Reading a binding site on a Bellilinea nucleotidyltransferase family protein, one mutant at a time

An exposed tryptophan marks this binding site. It sits at the end of a short helix, beside a glycine and a glutamate, on a nucleotidyltransferase family protein from Bellilinea. Around it lie more glutamates, a few arginines and some greasy strand residues, so a binder must satisfy charge and bury oil at once. The binder here is a minibinder of 63 residues. Everything below, structures and outcomes alike, is computed from modelled interfaces; nothing has been measured.

The target's sequence: MLPREFETALQTILEQLTGLPEAWALTGSVGMVLQGMPLQVHDIDVQTSPLGAIQIQQRLEGWMVEPVRQVESSFMRSLLGRAVVEGVEVEIIGGVQKRLEGGGWEEPVNVAEHRRRVEWRGLNVPVLVLEYEAEAYRRMGRLEKAEKIRRWLDSTKPLD
The starting binder's sequence: MTYEEMFAALTPKQQKKVDKLYADKEKRYGPKRARQLADALIKIWLARRAAGLFGDDDDFYFF

A model of the two together, with the target as the first chain:
Amino acid sequence: MLPREFETALQTILEQLTGLPEAWALTGSVGMVLQGMPLQVHDIDVQTSPLGAIQIQQRLEGWMVEPVRQVESSFMRSLLGRAVVEGVEVEIIGGVQKRLEGGGWEEPVNVAEHRRRVEWRGLNVPVLVLEYEAEAYRRMGRLEKAEKIRRWLDSTKPLD
Amino acid sequence: MTYEEMFAALTPKQQKKVDKLYADKEKRYGPKRARQLADALIKIWLARRAAGLFGDDDDFYFF
Repeated sequence: MLPREFETALQTILEQLTGLPEAWALTGSVGMVLQGMPLQVHDIDVQTSPLGAIQIQQRLEGWMVEPVRQVESSFMRSLLGRAVVEGVEVEIIGGVQKRLEGGGWEEPVNVAEHRRRVEWRGLNVPVLVLEYEAEAYRRMGRLEKAEKIRRWLDSTKPLD
Repeated sequence: MTYEEMFAALTPKQQKKVDKLYADKEKRYGPKRARQLADALIKIWLARRAAGLFGDDDDFYFF
């Protein structure tokens, strides 16, 4: 269940991104809450392709507070931008690549391959599937988060 | 805290970024909207400084 300001911000985002050419999906706690997980939310995270990050920045231009730019850590890189919508922080994350052990980078994530749509207030919301999120967190070394998602998936099997 | 107090609490690098944001948004959307966005950015940065409160939050920098 999302707080009121998150529902308002999400509705605005969905309206602004209608017809976006590049694939995108909600990730992080909001995407997981929309799939039924009982989590606290702190921001809205939107994952997309590198071109999609530029397109989303254009659609959200009036809300942007940090322009989309390349960022890199020792473990991953992506384009990253930040907006504020209805007082809610929104992160725009484009072309996530994880660093390979032998050097180099994975291919940018293809969010279209890992998303599904969830009905929310009469709208079809693209979200990264929970199985993908769990594996992504495991690969980043966030094992507690990955296990929390796996336990949720196990608990919602049809034999309940 | 007032806007001026929050702005003064930022680093010089952050202050420059806020000034650039304000200038860019003022030209396109006027001073009221520019101030609102600048205020929001400052609050985000000050909350991050004050917080060890991420819990289950999914800040991209933790990928």

The tryptophan is the target's Trp63, with Glu61 and Gly62 before it and Met64, Val65 and Glu66 after it. Arg69, Arg82, Val84, Glu89 and Glu91 complete the site. The binder meets it mainly with its helices 2 and 3, while its C-terminal loop reaches a neighbouring patch. Each mutant carries two mutations and is compared with the best design so far, which at first is the starting binder.

With respect to the target, is the L41V + D56Y mutant predicted to improve on the best design so far? Leu41, in the binder's helix 3, lies against the target's Val65 and Glu66. Asp56, in the binder's loop, has no steady contact.

Prediction: No, a step backward. The modelled complex is too uncertain for its new contacts to be read. Valine is smaller than leucine and may fill the space by Val65 less well, but D56Y came along and could share the blame. The starting binder remains the best design so far.

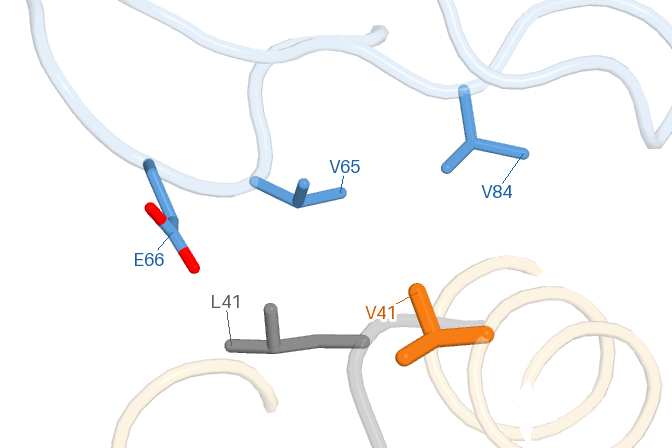
Close-up of L41V with the target's Val65, Glu66 and Val84; the old side chain is gray, the new one orange and the target's residues blue. Each close-up shows one of several predicted models, with close polar atoms joined by dashes; some don't hold up in repeat predictions, and the text doesn't count them.

Does the R33K + Y61W mutant retain less predicted affinity for the target than the best design so far? Arg33, in helix 3, hydrogen-bonds to the backbone of the target's Gly62. Tyr61, in the loop, rests against the target's Val71 and Leu80.

Prediction: No, it holds more. Lys33 only grazes Gly62 and Trp63, while Trp61 now covers the target's Val71, Glu72, Ser73, Met76, Arg77, Leu80 and Ile93 and hydrogen-bonds to Ser78. The larger aromatic surface of tryptophan is a likely reason, though the pair was not separated. Both mutations are carried forward.

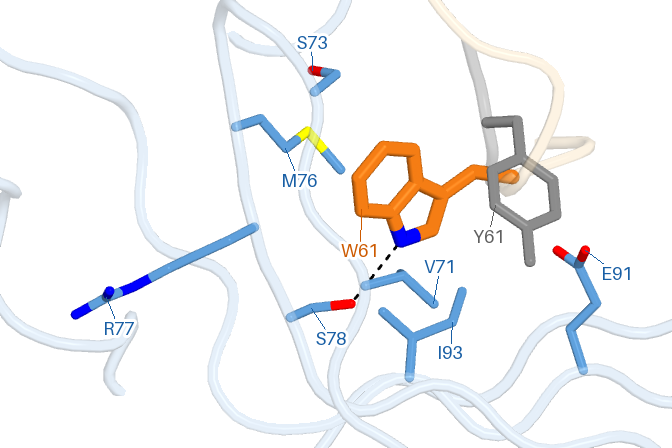
Close-up of Y61W with the target's Val71, Ser73, Met76, Arg77, Ser78, Glu91 and Ile93.

True or false: K25R + F62W would cost the binder some of its predicted binding to the target. Lys25, in helix 2, forms a salt bridge with the target's Glu61 and hydrogen-bonds to that residue's backbone. Phe62, in the loop, uses its own backbone to hydrogen-bond to the target's Glu91.

Prediction: True, and the loss is large. Arg25 keeps both of the lysine's contacts. Trp62 settles against the target's Met76, Ile93, Tyr137 and Met140, but the binder shifts: Trp45 leaves Glu66, Trp61 leaves Ile93 and Phe63 leaves Met140. Perhaps the bulkier Trp62 crowds its neighbours out. Neither mutation is kept.

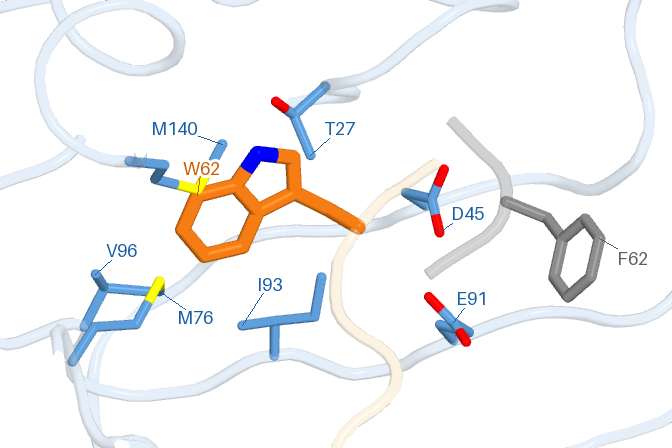
Close-up of F62W, with the old binder laid onto the new pose and the target's Thr27, Asp45, Met76, Glu91, Ile93, Val96 and Met140 drawn.

Is the R28L + D58I mutant likely to gain or lose affinity for the target? Arg28, in helix 2, forms a salt bridge with the target's Glu61. Asp58, in the loop, lies against the target's Ser73.

Prediction: Likely to lose affinity, and a great deal of it. No reliable arrangement emerges for the mutant, so its contacts stay unknown. Leucine has no charge to offer Glu61, which may matter, but D58I cannot be cleared. The best design so far is unchanged.

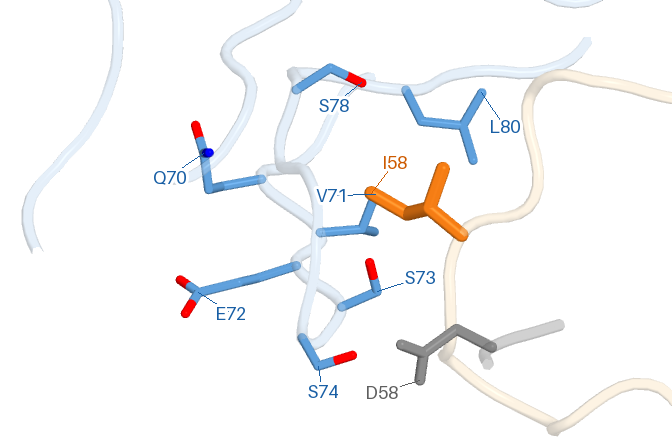
Close-up of D58I, with the mutant laid onto the earlier design's pose and the target's Gln70, Val71, Glu72, Ser73, Ser74, Ser78 and Leu80 drawn.

How does the Y29Q + W61Q mutant compare with the best design so far in its predicted affinity for the target? Tyr29, in helix 2, hydrogen-bonds to the target's Glu61 and rests on Glu61 and Gly62. Trp61 holds the broad loop contact described above, from Val71 to Ile93.

Prediction: It falls far short. The model does not settle on a trustworthy complex. Both mutations trade an aromatic ring for a smaller polar side chain, so lost packing is a fair inference, but which position matters more is not shown. Tyr29 and Trp61 stay.

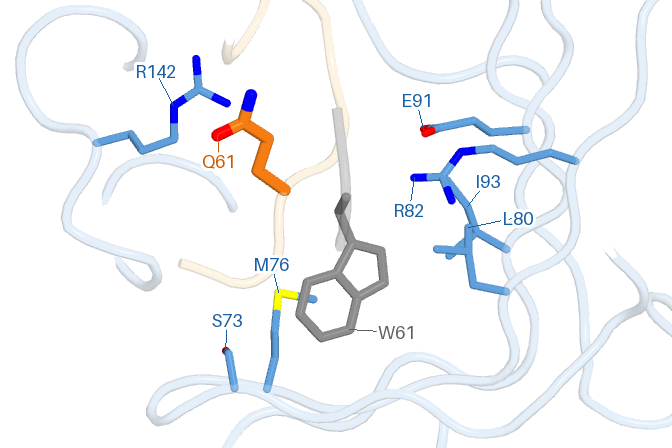
Close-up of W61Q with the target's Ser73, Met76, Leu80, Arg82, Glu91, Ile93 and Arg142.

Is the W45Y + R48E mutant predicted to be an improvement on the best design so far? Trp45, in helix 3, lies against the target's Glu66. Arg48, farther along that helix, lies against the target's Arg82, a residue of the same charge.

Prediction: Yes, an improvement. Tyr45 still rests on Glu66 and adds a hydrogen bond to it. Glu48 forms a salt bridge with Arg82, though it also sits near the like-charged Glu89. Elsewhere, Lys17 comes near the target's Arg69, and Phe63 trades Met76 and Met140 for the target's Asp45. Replacing repulsion at Arg82 with attraction probably helps, but the mutations were not tested apart. Both are carried forward.

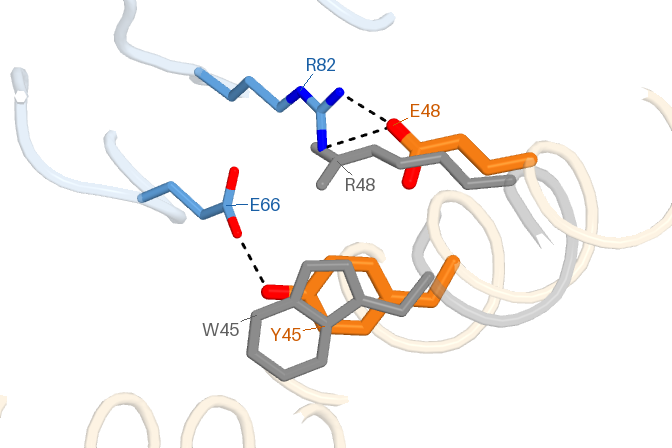
Close-up of W45Y and R48E with the target's Glu66 and Arg82.

Does the R28N + I44E mutant hold less predicted affinity than the best design so far? Arg28 packs against the target's Glu61 and forms a salt bridge with it. Ile44, in helix 3, lies against the target's Glu89.

Prediction: Yes, much less. The complex cannot be modelled with confidence, so no new contacts can be named. A glutamate at position 44 would bring negative charge towards Glu89, a plausible source of repulsion, but R28N also removes a charge that suited Glu61. Neither mutation is kept.

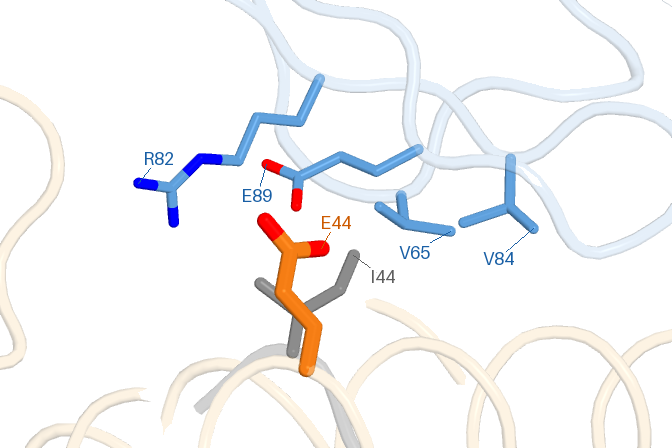
Close-up of I44E, with the mutant laid onto the earlier design's pose and the target's Val65, Arg82, Val84 and Glu89 drawn.

True or false: L41K + F60I would cost the binder some of its predicted binding. Leu41 rests on the target's Val65 and Glu66. Phe60, in the loop, rests on the target's Glu72.

Prediction: True, and by a wide margin. Lys41 gains a salt bridge with Glu66 and a hydrogen bond to the backbone of Val65, while Ile60 moves to Val71. Yet Tyr45 loses its hydrogen bond and its packing on Glu66, and Lys17 is no longer near Arg69. Lys41 may be competing with Tyr45 for the same glutamate. The best design so far keeps Leu41 and Phe60.

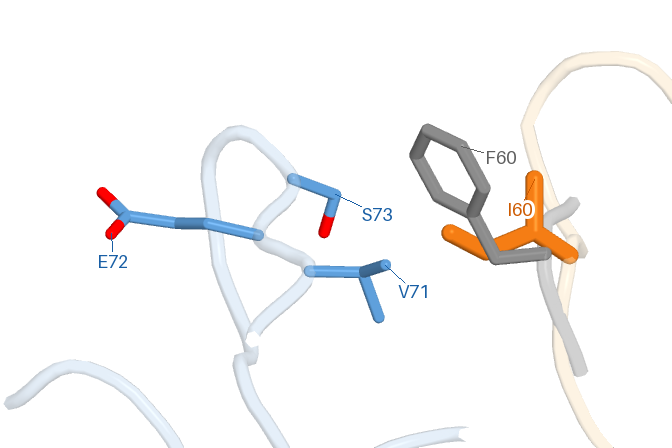
Close-up of F60I with the target's Val71, Glu72 and Ser73.

Would the L41F + Y45H mutant be expected to gain or lose affinity for the target? Leu41 still covers Val65 and Glu66, and its neighbour Tyr45 both hydrogen-bonds to and rests on Glu66.

Prediction: Likely to lose affinity, again heavily. Phe41 touches the same two target residues, and His45 keeps the hydrogen bond but not the packing. Ile44 gains Arg82, while Tyr29 lets go of Glu61 and Leu37 of Trp63. The larger phenylalanine may disturb the fit around it, though Y45H could be equally responsible. Neither is kept.

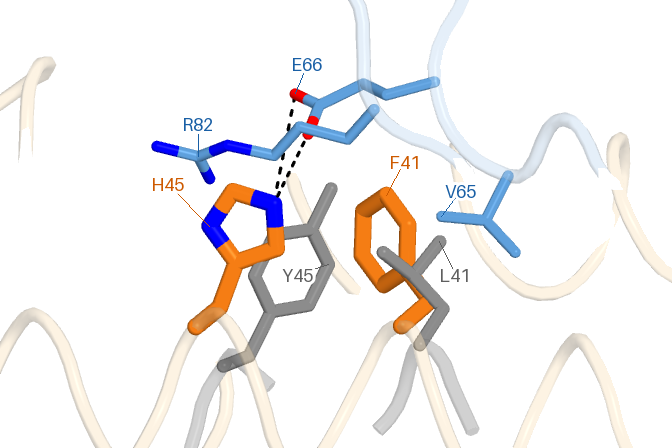
Close-up of L41F and Y45H with the target's Val65, Glu66 and Arg82.

How does the K17E + R28S mutant compare with the best design so far in predicted affinity? Lys17, in helix 2, forms a salt bridge with the target's Glu66, although Arg69 of like charge is close. Arg28 pairs with and rests on Glu61.

Prediction: It falls far short. Neither Glu17 nor Ser28 finds a steady partner, and the binder shifts. Glu48 moves away from Glu89, Trp61 leaves Ser73, Phe63 leaves Asp45, and the binder's Asp59 ends up near the target's Asp43, acid beside acid. Removing two positive charges that faced glutamates is the probable cause, with the shares unknown. Lys17 and Arg28 stay.

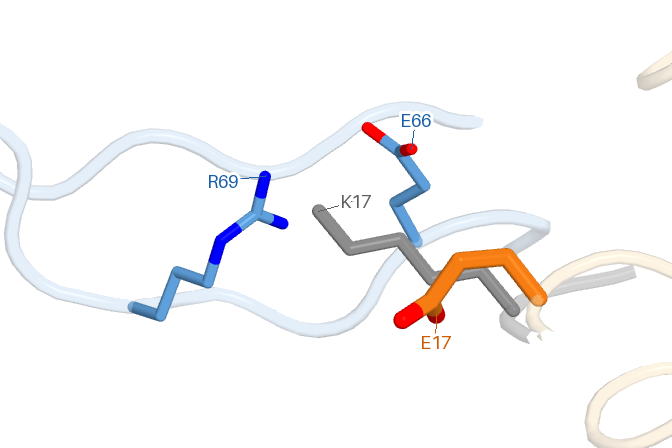
Close-up of K17E with the target's Glu66 and Arg69.

With respect to the target, is the K33R + E48H mutant predicted to better the best design so far? Lys33 only grazes Gly62. Glu48 has its salt bridge with Arg82 but sits near the like-charged Glu89.

Prediction: Yes, an improvement. Arg33 hydrogen-bonds to the backbone of Gly62, as in the starting binder, and His48 hydrogen-bonds to Glu89. The salt bridge with Arg82 is given up, so relief from the clash of charges at Glu89 may be worth more, but the return of Arg33 could also account for the gain. Both mutations are carried forward.

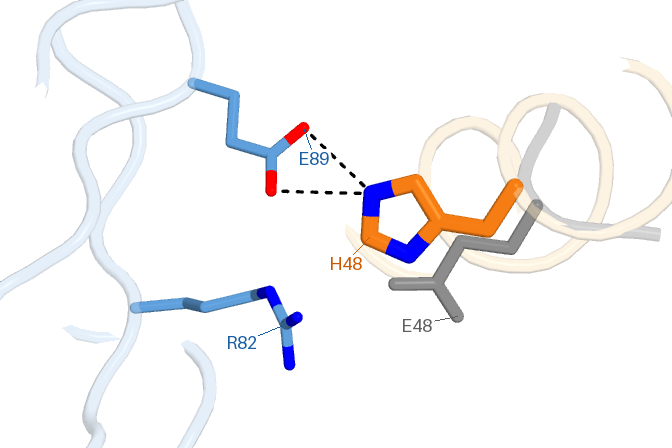
Close-up of E48H with the target's Arg82 and Glu89.

Does the I44D + Y45H mutant retain less predicted affinity than the best design so far? Ile44 now lies against the target's Val84 and Glu89. Tyr45 still hydrogen-bonds to and rests on Glu66.

Prediction: Yes, far less. No dependable complex is found. Aspartate would set a negative charge near Glu89 and offer little to the greasy Val84, which fits the loss, though Y45H is again part of the pair. The best design so far stands.

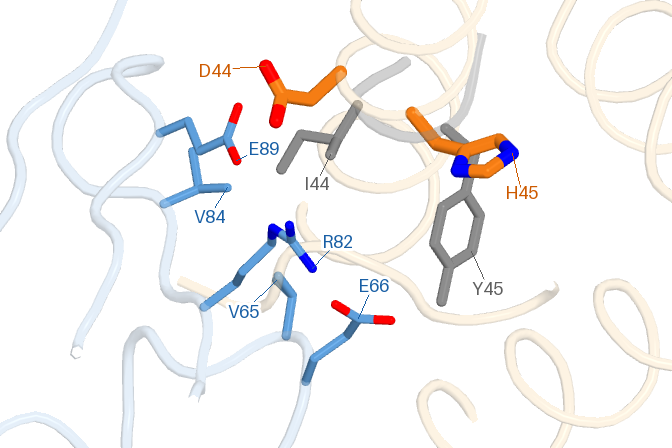
Close-up of I44D and Y45H, with the mutant laid onto the earlier design's pose and the target's Val65, Glu66, Arg82, Val84 and Glu89 drawn.

True or false: K25I + Y29H would cost the binder some of its predicted binding. Lys25 hydrogen-bonds to the backbone of Glu61. Tyr29 hydrogen-bonds to Glu61 and rests on Gly62.

Prediction: True, and the cost is large. The mutant's placement is too doubtful to interpret. Isoleucine's side chain cannot hydrogen-bond, so at least the contact from position 25 should be gone; what His29 does is unclear. Lys25 and Tyr29 stay.

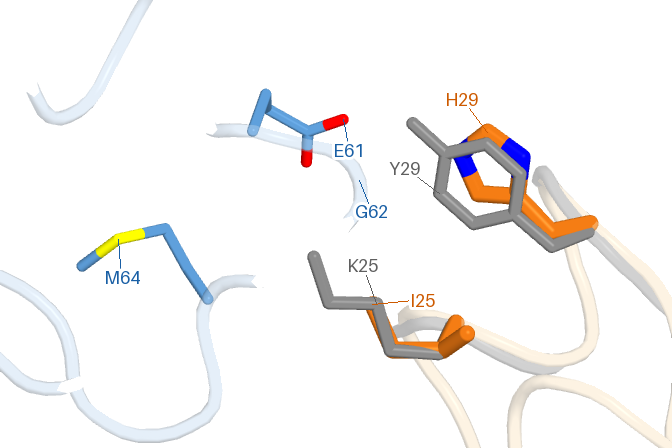
Close-up of K25I and Y29H, with the mutant laid onto the earlier design's pose and the target's Glu61, Gly62 and Met64 drawn.

Is the H48N + D56S mutant likely to gain or lose affinity for the target? His48 hydrogen-bonds to Glu89. Asp56 has no steady contact.

Prediction: Likely to lose affinity, plainly but not drastically. Asn48 makes no steady contact, and neither does Ser56. Phe60 gains Glu72 and Phe63 gains Met140, without making up the difference. The lost hydrogen bond to Glu89 is the likeliest reason, since position 56 touches nothing before or after. Neither mutation is kept.

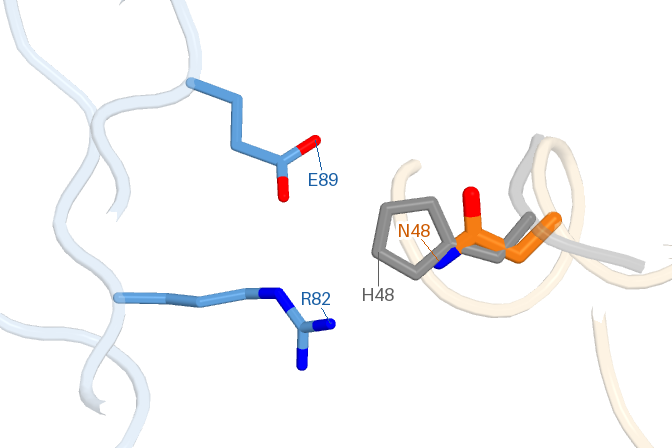
Close-up of H48N with the target's Arg82 and Glu89.

How does the L37Y + D58S mutant compare with the best design so far in predicted affinity? Leu37, in helix 3, packs against the target's Trp63 and Val65. Asp58 has no steady contact in this design.

Prediction: It falls short, by a clear amount. Tyr37 hydrogen-bonds to the backbone of Gly62 but gives up Trp63 and Val65. Arg33 loses its own bond to Gly62, Lys25 its bond to Glu61, and Tyr29 its packing on Gly62. Phe60 gains Glu72, Phe62 gains His42 and Phe63 gains Met76. A polar tyrosine seems to displace older contacts here, while Ser58 touches nothing. Leu37 stays.

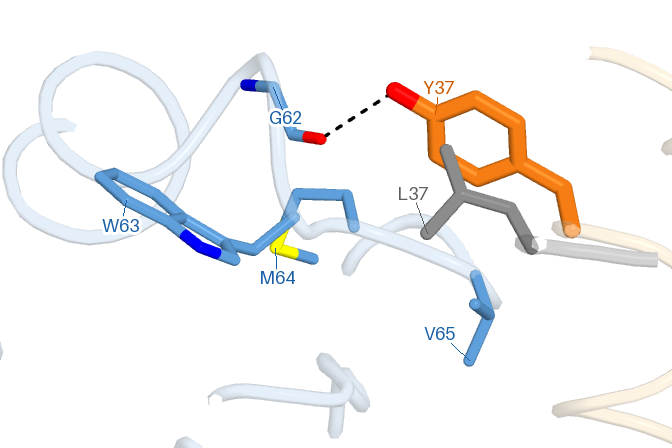
Close-up of L37Y with the target's Gly62, Trp63, Met64 and Val65.

Is the F60S + F63Y mutant predicted to be an improvement on the best design so far? Both residues lie in the loop, where Phe60 just brushes the target's Glu91 and Phe63 just brushes Arg142.

Prediction: No, roughly equal. Ser60 hydrogen-bonds to Arg82 through its backbone. Tyr63 rests on the target's Asp45, Ile93, Tyr137 and Met140, hydrogen-bonds to Gln47, and uses its backbone to reach Glu91 and Arg142. The contacts do not explain why so much new contact brings no gain. The best design so far is left as it was.

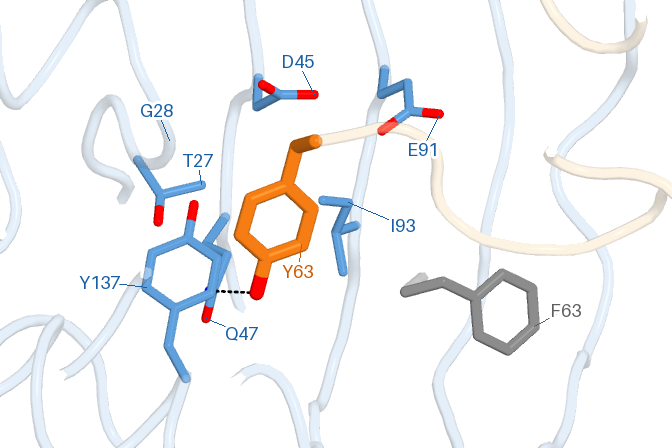
Close-up of F63Y, with the old binder laid onto the new pose and the target's Thr27, Gly28, Asp45, Gln47, Glu91, Ile93 and Tyr137 drawn.

Does the R33L + D57W mutant hold less predicted affinity than the best design so far? Arg33 hydrogen-bonds to the backbone of Gly62, and Asp57, in the loop, has no steady contact.

Prediction: Yes, far less. The model offers no reliable complex. Leucine's side chain cannot replace the hydrogen bond to Gly62, which is a reasonable suspicion, but the bulky Trp57 may also do harm. Neither is kept.

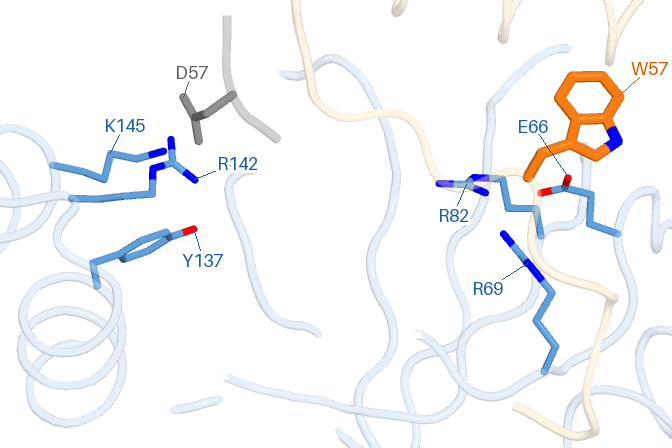
Close-up of D57W, with the mutant laid onto the earlier design's pose and the target's Glu66, Arg69, Arg82, Tyr137, Arg142 and Lys145 drawn.

True or false: K25F + R33Q would cost the binder some of its predicted binding. Lys25 and Arg33 hydrogen-bond to the backbones of the neighbouring target residues Glu61 and Gly62.

Prediction: True, with a large loss. The binder sits differently on the target: Phe25 rests on Gln70, and Gln33 merely skims Pro50. Losing two neighbouring polar anchors together could well release the binder from its site, though their shares cannot be told apart. Lys25 and Arg33 stay.

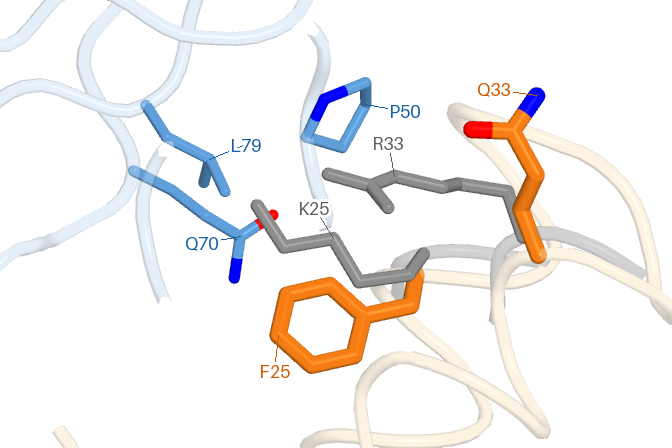
Close-up of K25F and R33Q, with the old binder laid onto the new pose and the target's Pro50, Gln70 and Leu79 drawn.

The overall best is therefore the K33R + E48H mutant. It differs from the starting binder by W45Y, R48H and Y61W, since position 33 has returned to arginine, and it is predicted to be far better than the start.

The final binder's sequence: MTYEEMFAALTPKQQKKVDKLYADKEKRYGPKRARQLADALIKIYLAHRAAGLFGDDDDFWFF

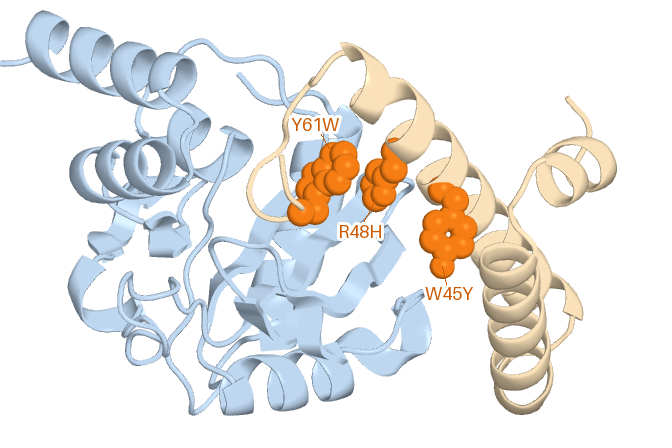
The whole final complex, with the target pale blue, the binder pale orange and the side chains that differ from the start shown as orange spheres.

What does this target want from a binder? Every mutant changed two residues, so these lessons describe what the predictions favor, not the proven worth of single residues.

Around Glu61, Gly62 and Glu66, they favor positive and hydrogen-bonding side chains: Lys17, Lys25, Arg28, Tyr29 and Arg33. Mutants that removed the charge at 17, 25 or 28 all fared far worse. Position 33 accepted lysine in one improved pair, but leucine and glutamine appeared only in heavy losses. Keeping contacts is not always enough, as K25R lost alongside F62W.

Around Trp63, Val65 and Val84, they favor greasy side chains that fit: Leu37, Leu41 and Ile44. Smaller, larger and charged replacements at 41 all came with losses, as did acids at 44, near Glu89. Tyr45 suits Glu66 by both packing and hydrogen bonding; histidine there appeared only in losing pairs. At 48, histidine facing Glu89 is the best found, ahead of the pairs that carried glutamate or asparagine.

The loop is less certain. Trp61 arrived with a gain, yet it is not among the steady contacts of the final interface, and changes at 60 and 63 together made little difference. The predictions favor spending effort on helices 2 and 3, and avoiding acids near the target's glutamates, lost anchors at Glu61 and Gly62, and bulk that shifts the binder.